Side-chain swaps in a nanobody directed at a bacterial nucleotidyltransferase

The target was a bacterial nucleotidyltransferase: MKKDPRVYLLHIRDALSCIERYTKKGEASFFSDEKTQDAVIYNLAIIGEAVKKLPKSLREEYASIPWKKIAGMRDVVIHDYDSTEIPKIWNVVHRDLPVLRETIEKLLEEHPSKE

The starting nanobody, numbered sequentially along its chain, was: QVQLQESGGGLVQPGGSLRLSCAASGFTSPILYMYWVRQAPEKGLEWVSTIIDSTGATYYKDSVKGRFTVSRDNAKNTLYLQMNSLKPEDAAQYYCARLVDDPERDTYTTYRGQGTQVTVSS

Structure prediction before any mutation:
Amino acid sequence: MKKDPRVYLLHIRDALSCIERYTKKGEASFFSDEKTQDAVIYNLAIIGEAVKKLPKSLREEYASIPWKKIAGMRDVVIHDYDSTEIPKIWNVVHRDLPVLRETIEKLLEEHPSKE
Amino acid sequence: QVQLQESGGGLVQPGGSLRLSCAASGFTSPILYMYWVRQAPEKGLEWVSTIIDSTGATYYKDSVKGRFTVSRDNAKNTLYLQMNSLKPEDAAQYYCARLVDDPERDTYTTYRGQGTQVTVSS
């Protein structure tokens, strides 16, 4: 049975919104606050997991999105020793996630609820 | 052939100072971040300090703020970590790292050197 991709798009959107709230104070605040870093990492894992569950055809249609880079953020969470990746996490947040936000909103418009 | 080579480690007494260097070569992609991580015996890797390539802004883990200074010399393609007021808990293998945008692999790639040992003992 084919799952409705809208479920995963909504998971991504919600996690993006959390990350945007948590990083609102900017770069200096992010690097100085371990609780914020942990919350962002958790939500990146949600995004990475949901991206892996999107249909391949959907990801291929929007090839300009760095799906591989974004999906790989899930592995940061499952490798506890990898807390050294804080600069990489910030780079994804400020460079890649705004582009992902635009695409997710477009995809949600193009894939309305079946009901 | 990207390479990162750390140097400057050694044995120092508590309160002493060391200056670590990291010579880089072979990088062709834009460098996003340069940073230091360390690994103490029987512990995981720990982020220490970052310099943002585009802005020069520096950030430090709380436990080293005021004692460590990260800097760079772009003409020499070298990253530095000045470590003052060293404590026994600073003893570790120190690694420099670079985050680059790697278009050939369609990913961000972290490069890390082999490390240099810092030992703090009385």
């Amino acid at each position: 049975m084919k799952k409705d991709p809208r479920v995963y798009l909504l998971h991504i959107r919600d996690a993006l919104s959390c990350i945007e709230r948590y990083t609102k104070k900017g770069e200096a605040s992010f690097f100085s606050d371990e609780k914020t870093q942990d919350a962002v990492i958790y939500n990146l894992a949600i995004i990475g997991e949901a991206v892996k569950k999107l249909p391949k055809s959907l990801r291929e249609e929007y090839a300009s999105i760095p799906w591989k880079k974004i999906a790989g953020m899930r592995d940061v969470v499952i490798h506890d020793y990898d807390s050294t990746e804080i600069p990489k996490i910030w780079n994804v947040v400020h460079r890649d996630l705004p582009v992902l936000r635009e695409t997710i909103e477009k995809l949600l418009e193009e894939h309305p609820s079946k009901e | 052939q990207v390479q990162l080579q750390e140097s400057g480690g050694g044995l120092v007494q508590p309160g002493g100072s060391l200056r670590l260097s990291c010579a880089a070569s072979g990088f062709t992609s834009p460098i996003l971040y340069m940073y230091w991580v360390r690994q103490a015996p029987e512990k995981g890797l720990e982020w220490v300090s970052t310099i943002i390539d585009s802005t020069g802004a520096t950030y430090y883990k709380d436990s080293v703020k005021g004692r460590f200074t990260v800097s760079r010399d772009n003409a020499k393609n070298t990253l530095y970590l000045q470590m003052n007021s060293l404590k026994p808990e600073d003893a570790a293998q120190y690694y420099c790292a670079r985050l680059v945008d790697d278009p050939e692999r369609d990913t961000y790639t972290t490069y890390r050197g082999q490390g240099t040992q810092v030992t703090v003992s009385s």

All structures and outcomes below were computed predictions, not experimental measurements.

(1) The first candidate swapped D to N at position 106, in the binder's CDR3. Predicted binding was weaker than for the starting design, which remained the baseline. The swap removed a negative charge while nearly preserving shape. Neither version could be placed reliably on the target, so no contact explained the loss.

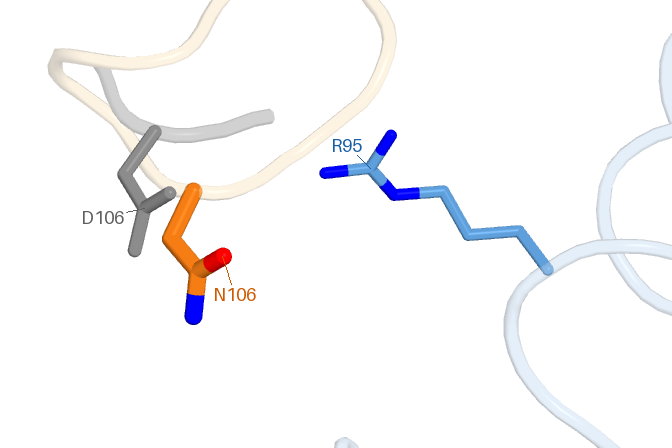
D to N at position 106 near target R95, with the old binder overlaid on the new pose, the old side chain in gray, the new one in orange and the target in blue. Only one of the repeated predictions is pictured each time, with dashes for its possible hydrogen bonds; the discussion ignores those that don't recur across predictions.

(2) Swapping A to Y at position 57, in CDR2, was predicted to be harmful and was not kept. A methyl group gave way to a large aromatic ring, but without a trustworthy pose before or after, it was unclear what the extra bulk did.

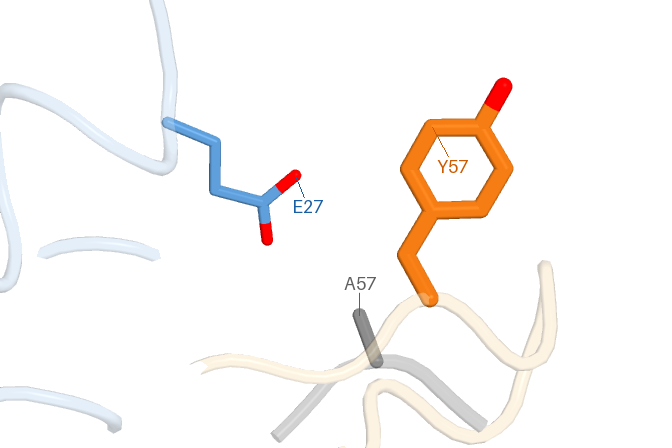
A to Y at position 57, shown with target E27.

(3) With Y to K at position 35, in CDR1, the nanobody was less likely to bind, by the model. A flexible, positively charged chain replaced an aromatic ring. The binding geometry stayed uncertain, so the cost of losing the ring could not be separated from that of adding the charge.

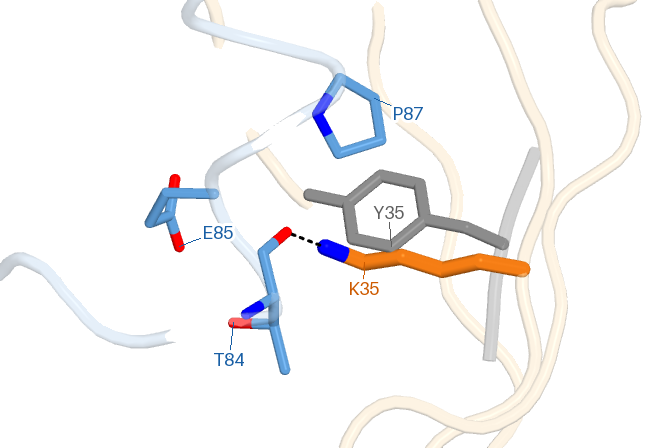
Y to K at position 35, shown with target T84, E85 and P87.

(4) The swap of Y to R at position 59, in CDR2, gave a predicted loss. It too exchanged a tyrosine for a basic residue, and again there were no dependable contacts to interpret.

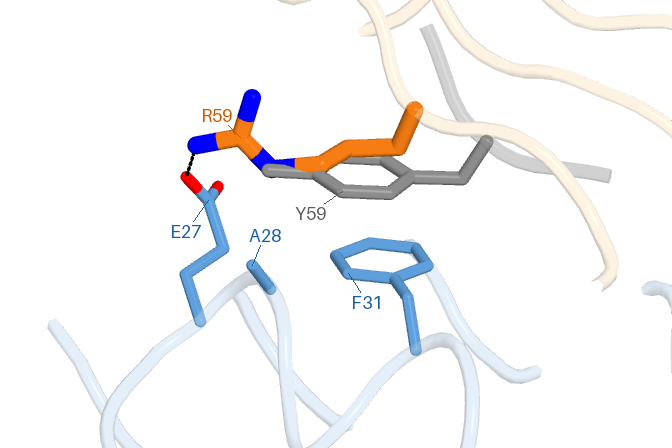
Y to R at position 59, shown with target E27, A28 and F31.

(5) This candidate combined A to S at position 57 in CDR2 with D to L at position 101 and R to N at position 105 in CDR3. Predicted binding was weaker. CDR2 gained a hydroxyl and CDR3 lost a charge of each sign, but the pose was unresolved and no single swap could be blamed.

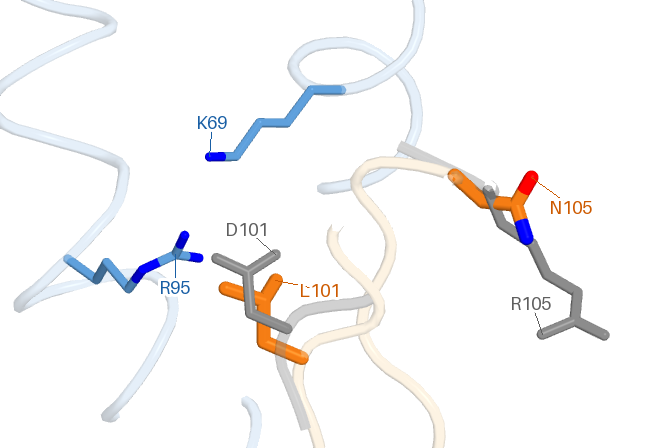
D to L at position 101 and R to N at position 105, with target K69 and R95.

(6) Y to N at position 35 in CDR1 was joined by D to Q at position 106 and T to K at position 110 in CDR3. The set was predicted to be harmful. It removed an aromatic ring and made CDR3 more positive, without yielding a credible arrangement on the target that might explain the result.

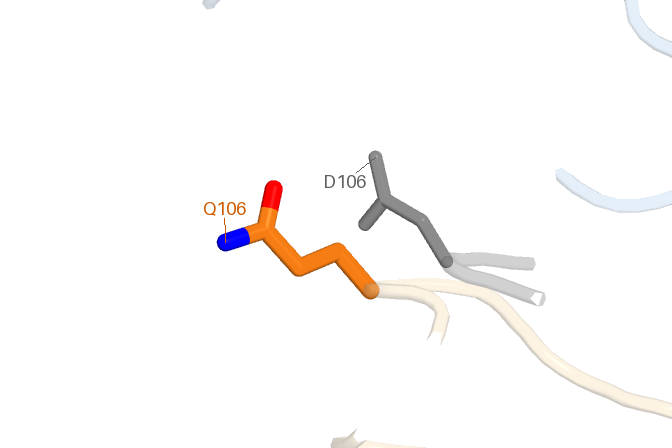
D to Q at position 106, with the old binder overlaid on the new pose and no target residue near enough to draw.

(7) Y to H at position 59 in CDR2, together with D to E at position 101 and Y to H at position 108 in CDR3, produced a predicted loss. Both tyrosines became smaller, more polar rings, and the acidic side chain grew longer. The contacts were too uncertain to offer a reason, and the starting design was still the baseline.

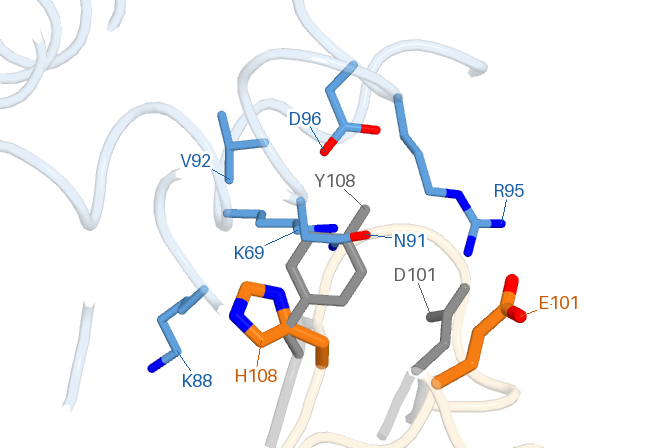
Y to H at position 108 and D to E at position 101, with target K69, K88, N91, V92, R95 and D96.

(8) Swapping T to I at position 107, in CDR3, made the nanobody more likely to bind, by the model, and this candidate became the baseline. The complex now had a credible pose, although I107 only grazed target K69. Isoleucine keeps the branching of threonine but is larger and has no hydroxyl. So light a contact hardly explained the gain, and the swap may instead have favored a loop shape that presented neighboring residues to the target.

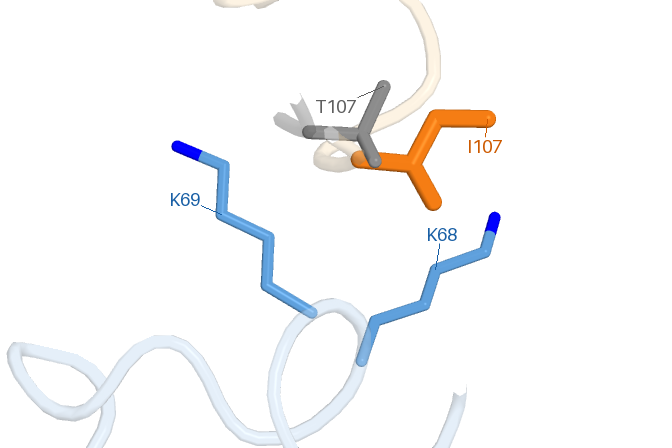
T to I at position 107, shown with target K68 and K69.

(9) Three CDR3 swaps came together: L to T at position 99, R to D at position 105 and Y to T at position 108. Predicted binding was far weaker. In the baseline, binder L99 had rested against target K88, and binder R105 had made a backbone hydrogen bond to target K68. Binder Y108 had nestled among target K69, K88, N91, V92 and D96, hydrogen bonding to N91 and D96. The candidate had no reliable pose. Threonine was probably too short to fill the tyrosine's site, though the other swaps may also have contributed.

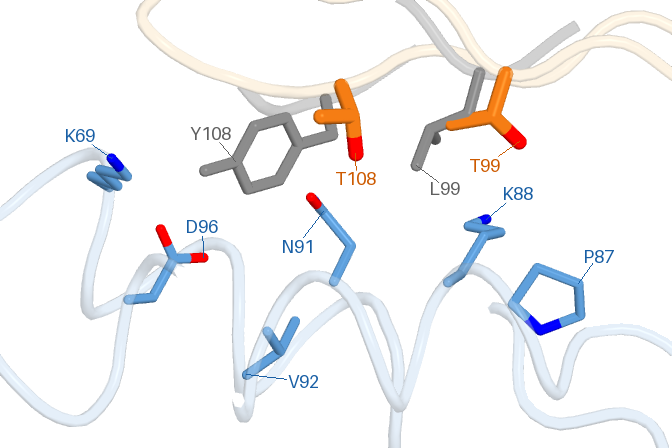
Y to T at position 108 and L to T at position 99, with target K69, P87, K88, N91, V92 and D96.

(10) Y to M at position 35 in CDR1, with L to W at position 99 and Y to E at position 108 in CDR3, brought a large predicted loss. Binder Y35 had lain against target P87, while binder L99 and Y108 had both met target K88. After the swaps, the nanobody could no longer be positioned with confidence. Glutamate may have been repelled by target D96, and tryptophan may have crowded the leucine's site, but neither effect was tested alone.

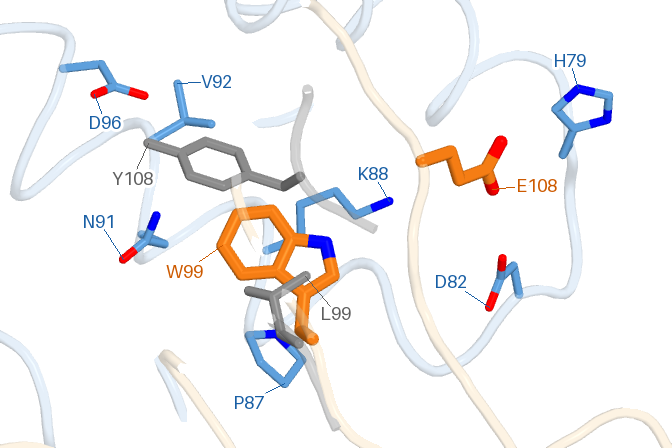
Y to E at position 108 and L to W at position 99, overlaid on the earlier pose, with target residues including P87, K88, N91 and D96.

(11) The swap of I to P at position 52, in CDR2, was predicted to be helpful and was carried forward with I107. Either residue only brushed target E27, and the contact changes lay elsewhere. Binder Y33 gained a hydrogen bond to target E27, and binder T50 settled against target F31. Meanwhile, binder Y59 left F31, and binder K61 lost its salt bridge to target E34. The benefit therefore seemed indirect, perhaps arising from a shift in how the neighboring side chains sat on the target.

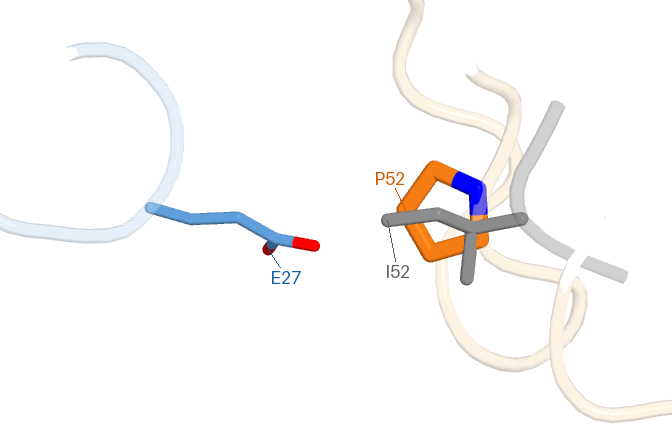
I to P at position 52, shown with target E27.

(12) At the same site, P to S at position 52 left predicted binding about unchanged, and the baseline kept proline. Serine also made only glancing contact with target E27. Binder Y59 regained target F31 and binder K61 recovered its salt bridge to target E34, while binder Y33 lost its packing against target N91. Since flexible serine did about as well as proline, the earlier gain probably owed more to removing the bulky isoleucine than to stiffening the backbone.

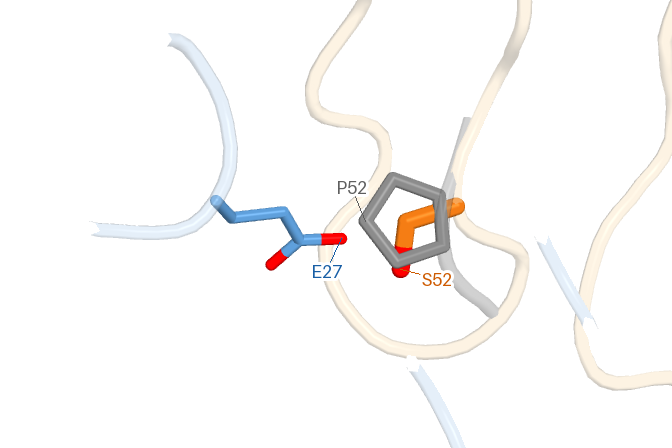
P to S at position 52, shown with target E27.

(13) This candidate carried Y to G at position 35 in CDR1, plus T to L at position 50 and Y to F at position 59 in CDR2. By the model, it was much less likely to bind. Binder Y35 had hydrogen bonded to the backbone of target T84 and packed against T84 and P87, whereas glycine held no lasting contact. Binder L50 met target F31, as threonine had. Binder F59 lay against target E27 and F31 instead of E27 and A28, and lacked the hydroxyl that had bonded to E27. New packing by framework V37 and W47, against target T84 and S83 respectively, did not compensate. The lost tyrosine interactions were a plausible cause, although no swap was isolated.

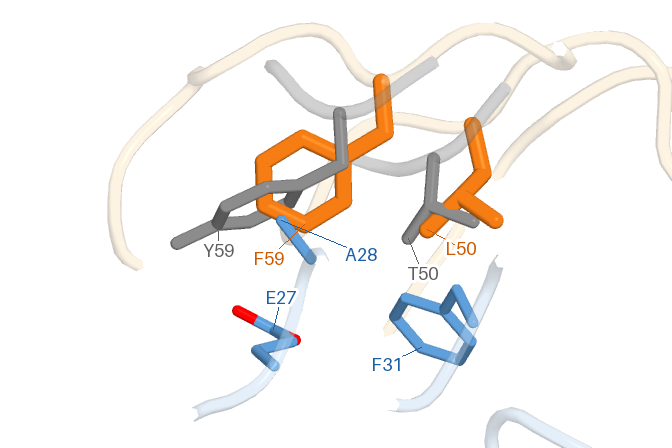
Y to F at position 59 and T to L at position 50, with target E27, A28 and F31.

(14) With L to R at position 32, in CDR1, predicted binding was far weaker. Leucine had merely skimmed target N91 and R95, yet the arginine version had no dependable pose. A longer, positive side chain may have been repelled by target R95 or may have disturbed the shape of CDR1. A marginal contact evidently did not mean that a position was free to vary.

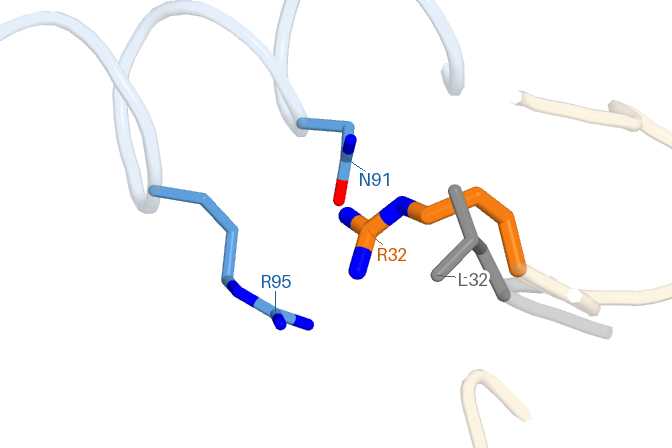
L to R at position 32, overlaid on the earlier pose, with target N91 and R95.

(15) Three CDR1 swaps came together: P to E at position 30, I to V at position 31 and M to E at position 34. They gave a predicted gain, and all three entered the baseline. Binder P30 had made no persistent contact, but E30 formed a salt bridge with target R95. Binder positions 31 and 34 had no stable contact with the target before or after. The new charge pair was the most visible explanation, but effects of any of the swaps on the binder's own structure could not be excluded.

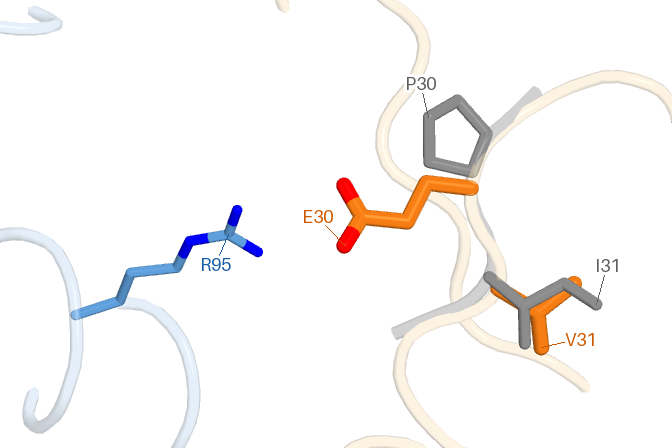
P to E at position 30 and I to V at position 31, with target R95.

(16) Also in CDR1, L to S at position 32, Y to W at position 33 and Y to K at position 35 were together predicted to be very harmful. Binder L32 had lightly touched target N91 and R95. Binder Y33 had hydrogen bonded to target E27 and leaned on F31, P87 and N91, while binder Y35 had engaged target T84 and P87. No convincing pose survived. Replacing both tyrosines probably disrupted their fit around target P87, consistent with the predicted loss from lysine alone at position 35 in candidate 3.

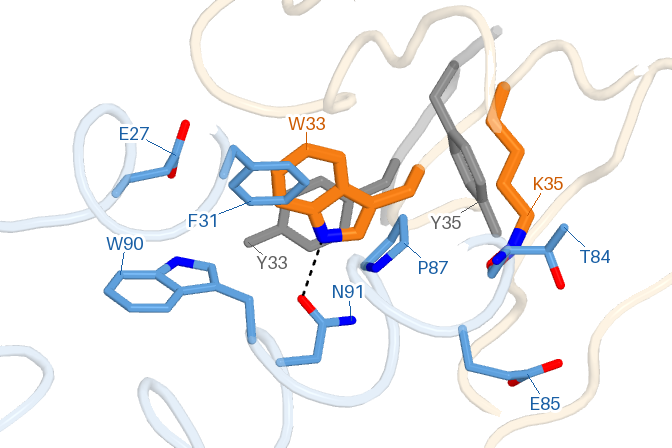
Y to W at position 33 and Y to K at position 35, with target residues including E27, F31, T84, P87 and N91.

The best design overall was candidate 15: QVQLQESGGGLVQPGGSLRLSCAASGFTSEVLYEYWVRQAPEKGLEWVSTIPDSTGATYYKDSVKGRFTVSRDNAKNTLYLQMNSLKPEDAAQYYCARLVDDPERDIYTTYRGQGTQVTVSS

It carried P to E at position 30, I to V at position 31, M to E at position 34, I to P at position 52 and T to I at position 107. Its predicted binding was far stronger than that of the starting design, and its interface, on a mostly helical surface of the target, was modelled with moderate confidence.

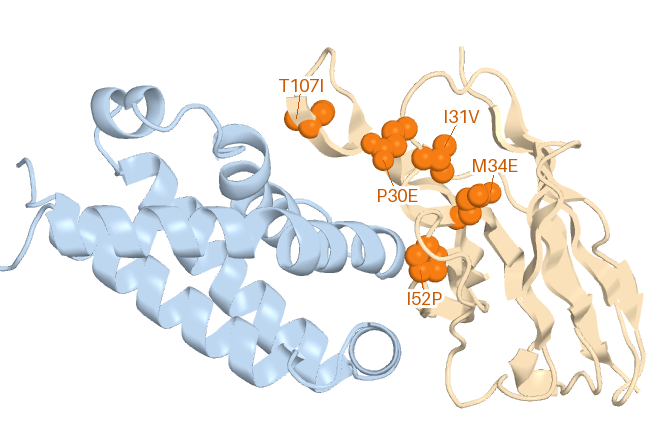
The whole final complex, with the target in pale blue, the binder in pale orange and the side chains that differ from the start as orange spheres.

The predictions favored a binder built around tyrosines that both packed and hydrogen bonded. Binder Y33 and Y59 bonded to target E27, binder Y35 to the backbone of target T84, and binder Y108 to target N91 and D96. Only positions 35 and 59 were swapped alone, so the case for the other two rested on contacts and combined swaps.

Around these, the favored design placed acidic side chains opposite basic ones, with binder E30 facing target R95 and binder D101 facing target K69. The binder's aliphatic L99 lay against target K88 and N91, and its I107 against target K68, which binder R105 also held through a backbone hydrogen bond. Binder W47 and T50 covered target F31, and framework L45 met target D82 and S83. The binder's polar T110 and R112 hydrogen bonded to target E85 and T84, respectively.

The predictions also preferred isoleucine to threonine at binder position 107, and a compact proline or serine to isoleucine at position 52. They disfavored positive residues at positions 32, 35 and 59, tyrosine at 57 and asparagine at 106, although only the swap at 32 was tested alone from a reliable pose. Every candidate that replaced one of the four interface tyrosines was predicted to bind more weakly.